Scientist: The target is a SAM domain-containing protein from Pancrustacea, possibly just one domain of it. Its sequence is: MVEEGINPAVPRTKSKTTRPRPVYLWNVLDVQKWLRRHCSDYYQQYYEKFLMHDITGKTLLRINENSLRRIGIDNEQHRTYIWREIMKLHLKTDMLELKDIERRSNMKLD

The binder is an antibody Fv, numbered sequentially along each chain, and starts as: VH: QVQLLESGAVLARPGTSVKISCKASGFTITDYYMHWVKQRPGQGLEWIGGNIPYDDKIMYDPKFQGRVTITADTSTSTVFMELSSLRSEDTAVYYCAREDSSQFDYWGQGTLVTVSS VL: DIQMTQSPSSLSASVGDRVTITCKASQDIHKSLSWYQQKPEKAPKSLIYYANKLADGVPSRFSGSGSGTDYTLTISSLQPEDFATYYCLQDYSDVWTFGGGTKVEIK

In silico complex, binder last:
């Protein structure tokens, strides 16, 4: 099993040419790829529920644990895990926005 | 409107490197995923590598053994692919492609690279 | 790596024929499969994505189906402009894999 995110023991391919597509631009299929990669233990069980509710990146960023229950994720431990992965996505999104603000400030765009 | 314009054909010697450009117009390249695809004469399509939507990584087919580097310059809206340690089997047409909705919806015209012995 | 076995490698057909091309994946790819058409000396063109969704501007005679490991491209009534080579692509894994291609020729 390949661990996701930062893992000092198992390096992944790491070459970056541009900033990643912002999560709020993710379509339904981008969310599917994220779910498969970052929620792999639960992907088989729940991917159709995300598809049936047309979960885009914008929707994903607004989801909470109650939303996960409403779309059919009845197991509390599964909801907690998936919710934590969504929270990591929030943090990554916020960090990228802060870097953009800092970059613009340093560039003196006026 | 959307266009991907690749750099011209290249004649190269074995053991050297080539860098191909793909200039995008009609869209913001950071809003989409950019990939490269190889096709040897008379052969099928082979995926080389591209951006991954869920991470800020570029993935490569390991068949290229770390000989490929994909980069971009957002200020010129250009994506690049550099292939090093050229071999005769690298003689091929190289396409850049834009990915949206898990499909390659726009393609460059292709760049022929010929590796002469 | 996920292997994609595309069949047949070539076929001959007449205008008006129903044509069926298959791709078999070495593991479940959860409909993460697209189909492309390529004519000689041209870049490929998207036909189908996510197994059964028609790409923009593609005629309705093209359709896709399948799930799990088995996927099919169907051309319901072959037209003269449909003589081309067709490729499937899986995008389920981190390394994407094309099928070997199917050349559709005039009989």
């Amino acid at each position: 099993m390949v661990e996701e995110g930062i893992n000092p023991a198992v390096p992944r391919t790491k070459s970056k040419t541009t900033r990643p597509r912002p999560v709020y631009l993710w379509n339904v299929l981008d969310v599917q790829k994220w779910l498969r990669r970052h929620c792999s233990d639960y992907y088989q069980q729940y991917y159709e529920k995300f598809l049936m509710h047309d979960i885009t990146g914008k929707t994903l960023l607004r989801i909470n644990e109650n939303s996960l229950r409403r779309i059919g994720i009845d197991n509390e431990q599964h909801r907690t895990y998936i919710w934590r992965e969504i929270m990591k996505l929030h943090l990554k999104t916020d960090m990228l926005e802060l870097k953009d603000i800092e970059r613009r400030s340093n560039m003196k765009l006026d | 409107q959307v266009q991907l314009l690749e750099s011209g054909a290249v004649l190269a010697r074995p053991g050297t490197s080539v860098k191909i450009s793909c200039k995008a117009s009609g869209f913001t390249i950071t809003d989409y995923y950019m990939h490269w695809v190889k096709q040897r004469p008379g052969q099928g399509l082979e995926w080389i590598g591209g951006n991954i939507p869920y991470d800020d990584k570029i993935m490569y087919d390991p068949k290229f053994q770390g000989r490929v580097t994909i980069t971009a310059d957002t200020s010129t809206s250009t994506v690049f692919m550099e292939l090093s340690s050229l071999r005769s089997e690298d003689t091929a047409v190289y396409y850049c492609a834009r990915e949206d909705s898990s499909q390659f919806d726009y393609w460059g015209q292709g760049t022929l690279v010929t590796v002469s012995s | 790596d996920i292997q994609m076995t595309q069949s047949p490698s070539s076929l001959s057909a007449s205008v008006g024929d129903r044509v069926t091309i298959t791709c078999k994946a070495s593991q479940d790819i959860h409909k993460s499969l697209s189909w492309y058409q390529q004519k000689p000396e041209k870049a490929p063109k998207s036909l189908i994505y996510y197994a059964n969704k028609l790409a923009d501007g593609v005629p309705s005679r093209f359709s896709g189906s399948g799930s799990g490991t088995d996927y099919t491209l169907t051309i319901s009534s072959l037209q003269p402009e449909d003589f081309a080579t067709y490729y499937c692509l899986q995008d389920y894994s981190d390394v994407w894999t094309f099928g070997g291609g199917t050349k559709v020729e005039i009989k």

Where does it sit?

Colleague: Across a helical surface and a neighbouring loop. The target's helices present Lys33, Arg36, Arg37 and Lys92, along with Leu29, Tyr43 and Tyr47, while the loop supplies Arg19 and Arg21. Every structure and outcome here comes from a model, with nothing measured.

Scientist: How is binding affected in the first trial, heavy-chain D55W?

Colleague: Very negatively, the model predicts. In CDR-H2, Asp55 forms salt bridges with the target's Arg37 and Lys92, whereas the tryptophan variant cannot be placed reliably. A bulky neutral ring probably suits those positive side chains poorly. The starting design remains the running best.

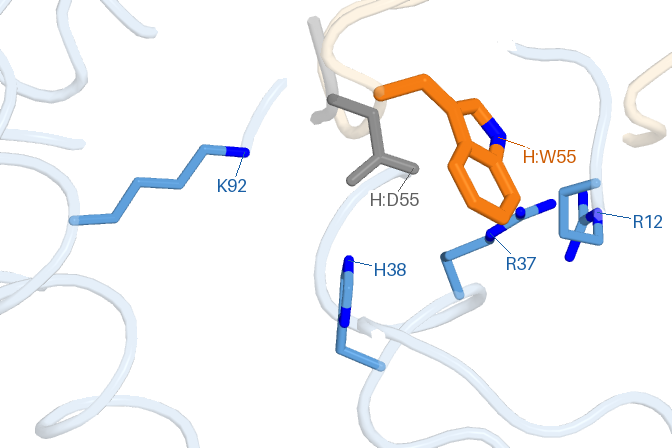
Heavy-chain D55W laid onto the earlier pose near target Arg37, His38 and Lys92, with the old side chain gray, the new one orange and target residues blue. Here and below, any dashes link polar atoms that lie close in one sampled model; the description keeps to bonds found in a majority of the models.

Scientist: Would you tag light-chain H30Y as better, worse or a tie?

Colleague: Better, by prediction. His30 in CDR-L1 rests against the target's Tyr43 and Tyr47 and hydrogen-bonds to Gln44. Tyrosine keeps all that and also lies against Gln44, so the larger ring seems to cover this aromatic patch more fully. This becomes the running best.

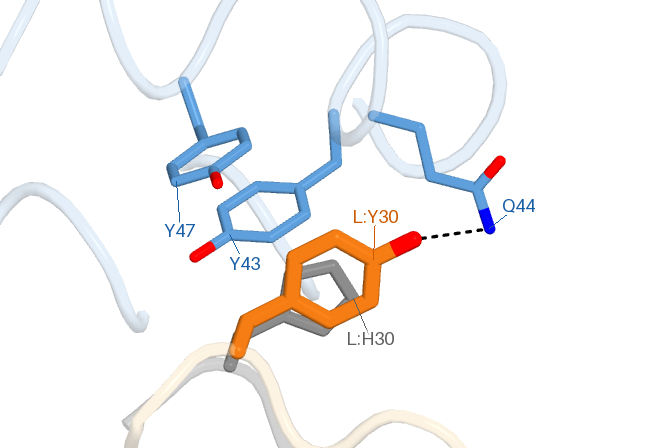
Light-chain H30Y with target Tyr43, Gln44 and Tyr47.

Scientist: What would you expect from heavy-chain D56T, E99D and S102T together?

Colleague: Expect weaker binding. In CDR-H2, Thr56 keeps the aspartate's contact with target Pro20 but loses its salt bridge to Lys92. In CDR-H3, Asp99 only grazes target Lys33, which glutamate pairs with, while Thr102 sits closer against Leu29 than serine does.

The binder also moves. Heavy-chain Asp100 trades its salt bridge with target Arg21 for a backbone hydrogen bond, and heavy-chain Ser101 switches from Asn27 to Asp30 and Lys33. Lost charge pairing is a plausible cause, but this trial can't single out a replacement. None is kept.

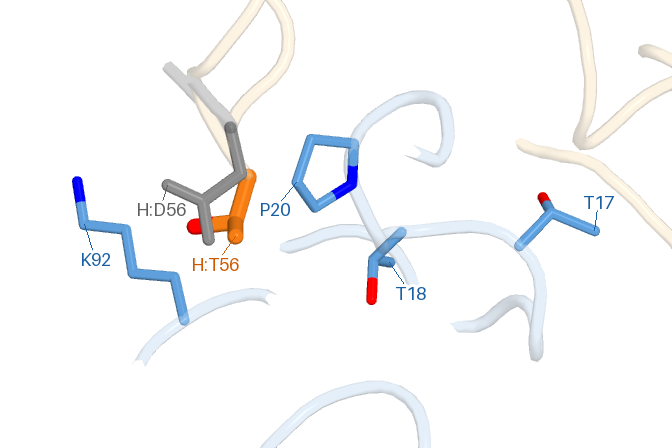
Heavy-chain D56T with target Thr17, Thr18, Pro20 and Lys92.

Scientist: Would heavy-chain T30A, D31L and D56E hurt how the binder sticks?

Colleague: No, likely no real effect. In CDR-H1, Thr30 skims the target loop from Arg19 to Pro22, and alanine skims only Arg19. Leu31 keeps the backbone hydrogen bond to Arg21 but loses contact with Leu25. Glu56 stays against Pro20 without the Lys92 salt bridge, while heavy-chain Tyr54 gains a backbone hydrogen bond to that lysine. The bridge therefore looks dispensable in this combination. The running best stands.

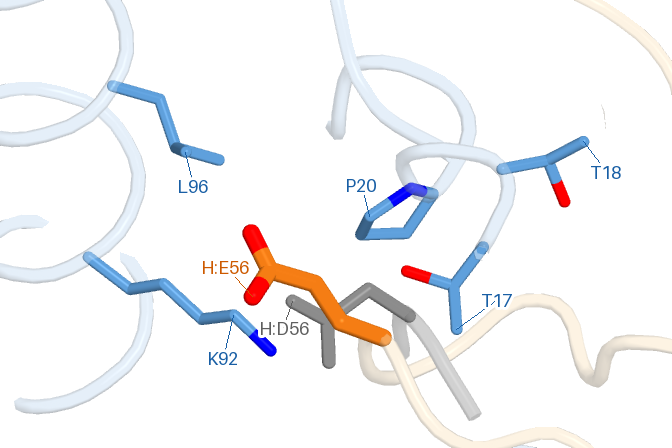
Heavy-chain D56E with target Thr17, Thr18, Pro20 and Lys92.

Scientist: Does the variant with heavy-chain N51D and S102G lose affinity?

Colleague: Yes, predicted affinity falls, so neither is kept. Position 51 in CDR-H2 swaps a faint contact with target Thr17 for one with Thr18. Ser102 brushes target Leu29 and Lys33, glycine brushes only Lys33, and heavy-chain Ser101 settles against Leu29. These small changes don't explain the loss, though glycine may loosen CDR-H3.

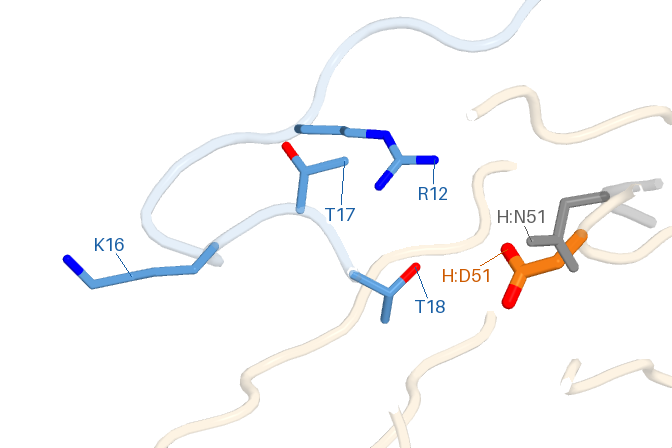
Heavy-chain N51D with target Lys16, Thr17 and Thr18.

Scientist: By your best estimate, does heavy-chain I52N strengthen, weaken or preserve binding?

Colleague: Weakens it, by this estimate. Ile52 in CDR-H2 leans on target Arg37, and asparagine makes no lasting contact. Heavy-chain Tyr54 also loses touch with target Trp26, and light-chain Asp91 loses its backbone hydrogen bond to Arg36. Arginine has a hydrocarbon stem beneath its charged tip, which a nonpolar neighbour probably supports better. Isoleucine stays.

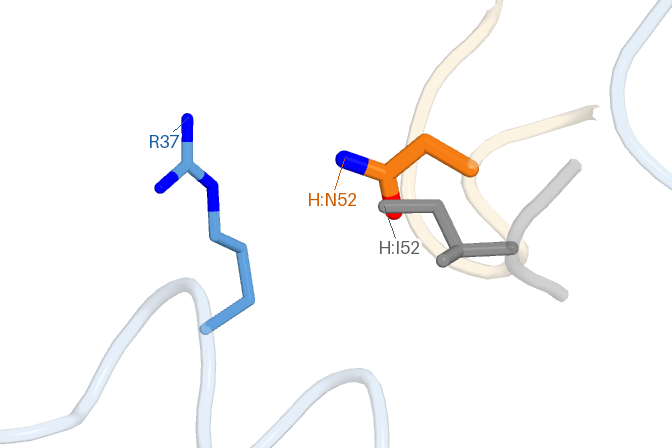
Heavy-chain I52N with target Arg37.

Scientist: How is binding affected by heavy-chain E99D alone?

Colleague: Very negatively, in the prediction. Glu99 forms a salt bridge from CDR-H3 to target Lys33, and with aspartate the model finds no dependable arrangement. The charge is the same but the side chain is a carbon shorter, suggesting that reach matters. Why this fares worse than the earlier combination containing it is unclear. Glutamate stays.

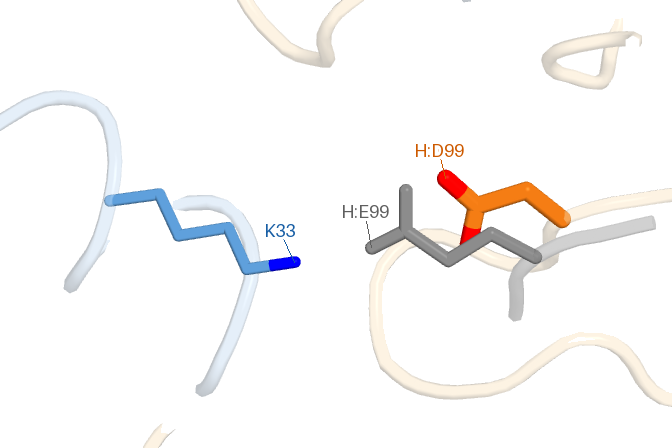
Heavy-chain E99D with target Lys33.

Scientist: Better, worse or a tie for heavy-chain T30D with light-chain K31Y and A51S?

Colleague: Better, as modelled. Where heavy-chain Thr30 only skims the target loop, aspartate nestles against Arg19 and forms a salt bridge. In CDR-L1, Tyr31 lightly meets target Tyr47, whereas lysine has no regular partner. Position 51 in CDR-L2 stays clear of the target either way. The new charge pair is an appealing explanation, but no replacement is isolated. All three enter the running best.

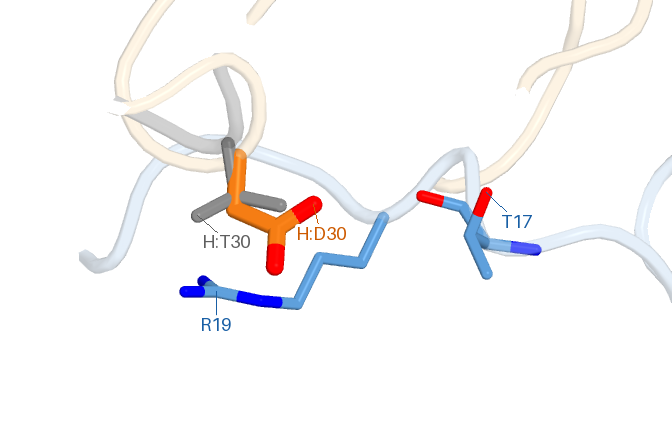
Heavy-chain T30D with target Thr17 and Arg19, the old binder laid onto the new pose.

Scientist: What would you expect from heavy-chain I52N with light-chain V95R?

Colleague: Expect weaker binding, probably. Asn52 only brushes target Arg37, against which isoleucine sits firmly, and the binder changes position. Neither valine nor arginine at 95 in CDR-L3 holds any target residue. The result fits I52N on its own, leaving the arginine's contribution unknown. Both are dropped.

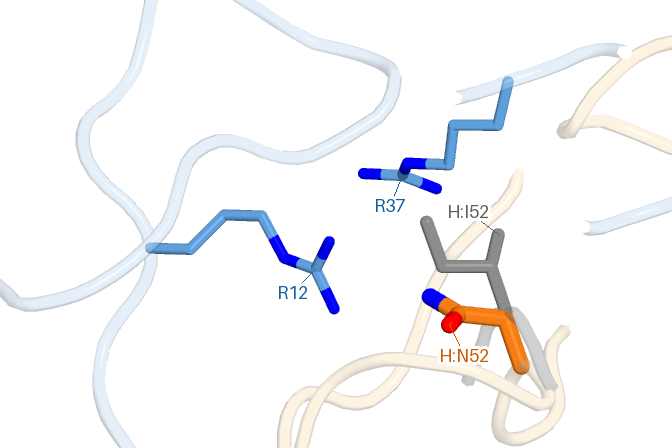
Heavy-chain I52N with target Arg12 and Arg37.

Scientist: Would heavy-chain I58L with light-chain Y49M and Y92W hurt?

Colleague: Yes, it's predicted to hurt badly. Ile58 in CDR-H2 has no persistent target contact, but framework Tyr49 rests on target Leu29. Tyr92 in CDR-L3 lies against target Arg36 and Tyr43, with a backbone hydrogen bond to Arg36. The variant has no trustworthy placement, so its contacts can't be read. Disturbing both tyrosines may be too much, though the blame can't be divided. The running best is unchanged.

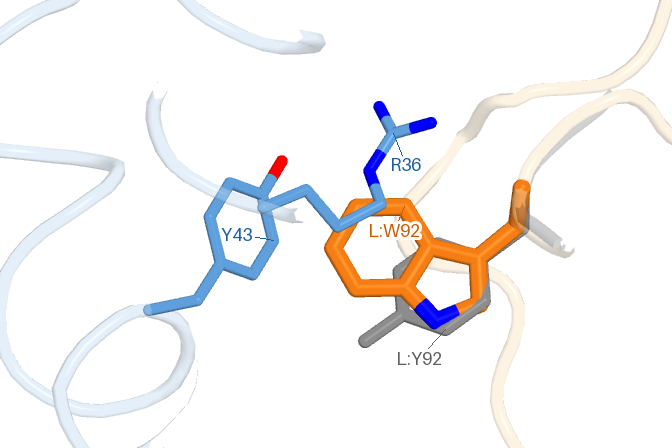
Light-chain Y92W laid onto the earlier pose with target Arg36 and Tyr43.

Scientist: Does the variant with heavy-chain Y54D and light-chain W96Y lose affinity?

Colleague: No, it gains predicted affinity. Tyr54 in CDR-H2 lies against target Trp26 and Trp34. Aspartate gives up Trp34 but keeps Trp26, adding a salt bridge to Arg37, a hydrogen bond to His38 and a backbone hydrogen bond to Lys92. Neighbouring heavy-chain Pro53 gains a backbone hydrogen bond to Arg37.

In CDR-L3, Trp96 only grazes target Lys33, whereas tyrosine hydrogen-bonds to it. Both replacements offer oxygen atoms to positive side chains, which plausibly explains their joint gain. The pair joins the running best.

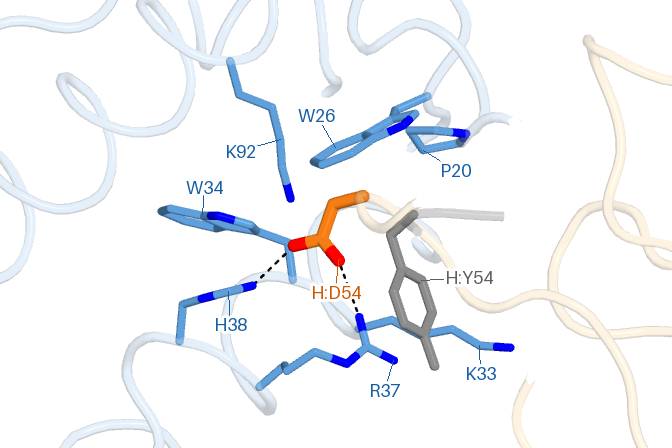
Heavy-chain Y54D with target Trp26, Trp34, Arg37, His38 and Lys92.

Scientist: Do you estimate that heavy-chain Y32D with S102G strengthens, weakens or preserves binding?

Colleague: Weakens it greatly, by this estimate. In CDR-H1, Asp32 turns tyrosine's faint contact with target Arg21 into a salt bridge. Heavy-chain Tyr33 gains a hydrogen bond to Arg21's backbone, and heavy-chain Asn51 one to Thr18. Gly102 loses serine's light contacts with Leu29 and Lys33.

The contacts don't account for so large a loss. S102G now features in two weaker variants, but never alone, so it is only a suspect. Neither replacement is kept.

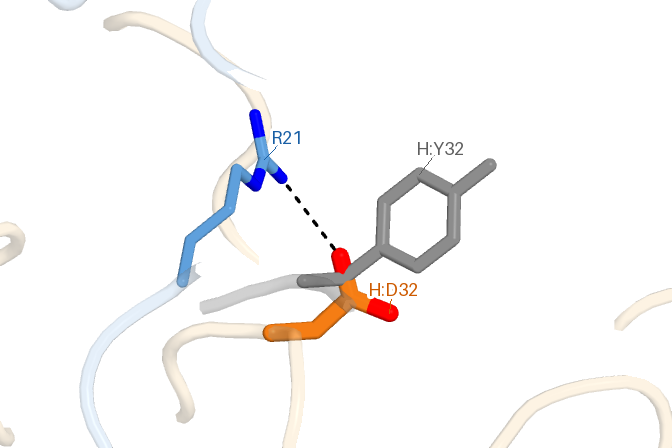
Heavy-chain Y32D with target Arg21.

Scientist: How is binding affected by light-chain Y92V?

Colleague: Very negatively, according to the model. Valine still touches target Arg36 but loses the backbone hydrogen bond and the Tyr43 contact. The binder resettles, bringing light-chain Tyr30 against Arg36 and light-chain Asp91 against Lys33. A short branched side chain apparently cannot span Arg36 and Tyr43 as the ring does. Tyrosine stays.

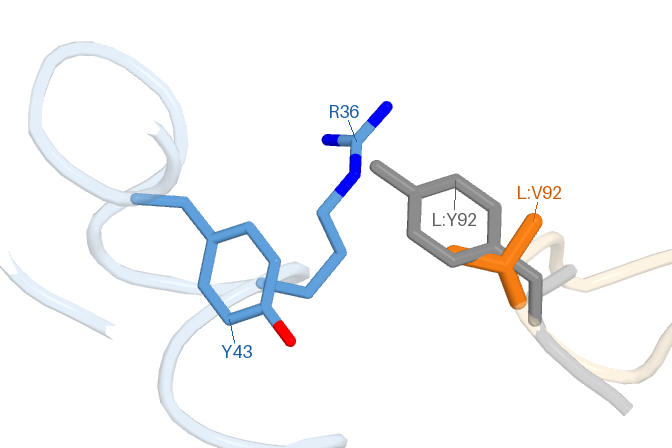
Light-chain Y92V with target Arg36 and Tyr43.

Scientist: Which tag goes on heavy-chain D31E?

Colleague: A predicted tie. Both acids touch target Leu25 and make the backbone hydrogen bond to Arg21, which seems indifferent to side-chain length. Elsewhere, heavy-chain Asp54 comes against target His38, while heavy-chain Pro53 loses its bond to Arg37. The running best keeps aspartate.

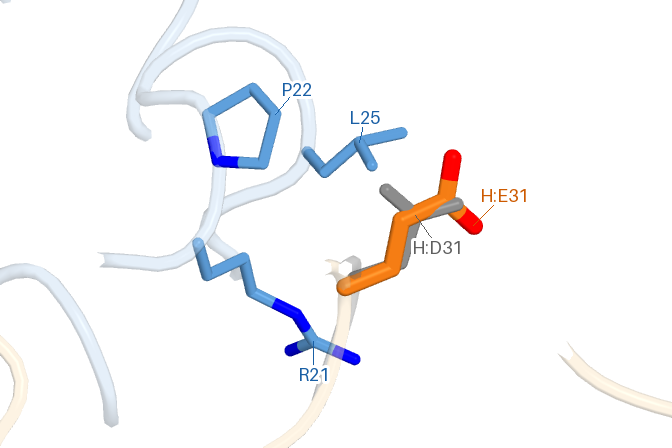
Heavy-chain D31E with target Arg21, Pro22 and Leu25.

Scientist: What would you expect from heavy-chain I52N with light-chain N52D and Y92V?

Colleague: Expect much weaker binding. Heavy-chain Asn52 again has only a glancing contact with target Arg37, and light-chain position 52 in CDR-L2 stays out of contact. Val92 keeps the Arg36 contact and, this time, the hydrogen bond, yet still misses Tyr43. That hints that the ring itself matters.

The binder shifts, breaking heavy-chain Pro53's bond to Arg37, bringing heavy-chain Ser101 against Leu29, and placing heavy-chain Asp100 near the target's similarly charged Asp30. Nothing is carried forward.

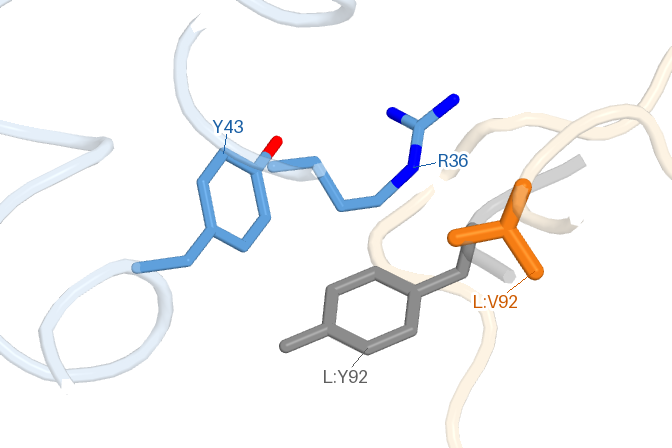
Light-chain Y92V with target Arg36 and Tyr43.

Scientist: Would heavy-chain Q103H hurt?

Colleague: No, likely no real effect. Neither glutamine nor histidine at this CDR-H3 position engages the target consistently, which fits the indifference. The running best stands.

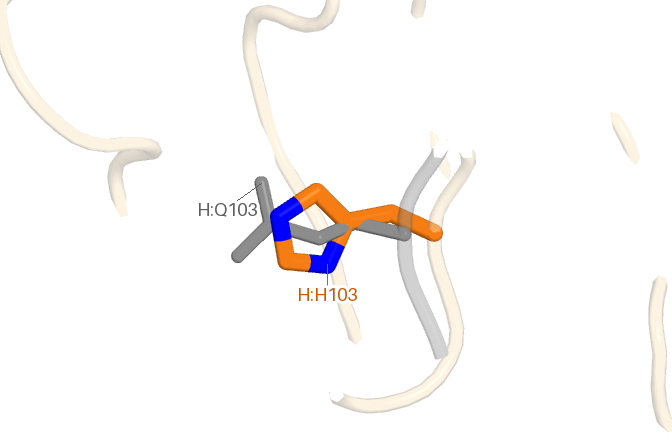
Heavy-chain Q103H, with no target residue close enough to be drawn.

Scientist: Which design comes out best overall?

Colleague: The one carrying heavy-chain T30D and Y54D with light-chain H30Y, K31Y, A51S and W96Y. It is predicted to bind far better than the start, with moderate confidence in the modelled interface. Its sequence is: VH: QVQLLESGAVLARPGTSVKISCKASGFTIDDYYMHWVKQRPGQGLEWIGGNIPDDDKIMYDPKFQGRVTITADTSTSTVFMELSSLRSEDTAVYYCAREDSSQFDYWGQGTLVTVSS VL: DIQMTQSPSSLSASVGDRVTITCKASQDIYYSLSWYQQKPEKAPKSLIYYSNKLADGVPSRFSGSGSGTDYTLTISSLQPEDFATYYCLQDYSDVYTFGGGTKVEIK

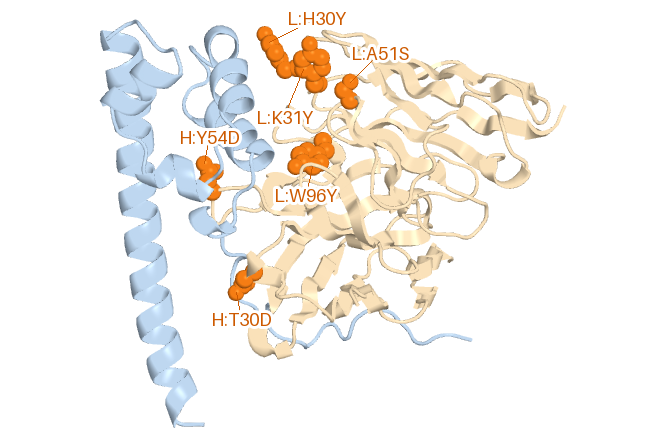
The whole final complex, with the target pale blue, the binder pale orange and side chains that differ from the start as orange spheres.

Scientist: So what does this target want from a binder?

Colleague: The predictions favor acids placed to reach its positive side chains. Heavy-chain Asp30 meets Arg19, Asp54 meets Arg37, Glu99 meets Lys33 and Asp100 meets Arg21. Light-chain Asp91 and the hydroxyl of Tyr96 also engage Lys33, and light-chain Asp94 pairs with Arg37.

They also favor light-chain tyrosines at 30 and 31 on the target's aromatic patch, at 49 and 50 against Leu29, and at 92 across Arg36 and Tyr43, plus nonpolar heavy-chain Ile52 against Arg37. Several of these residues are never varied alone, so their individual worth is uncertain. Heavy-chain positions 31 and 103 look tolerant.

The predictions argue against shortening heavy-chain Glu99, putting asparagine at heavy-chain 52 or tryptophan at 55, and shrinking light-chain Tyr92 to valine. Glycine at heavy-chain 102 deserves caution, and an extra salt bridge is no guarantee of a better predicted design.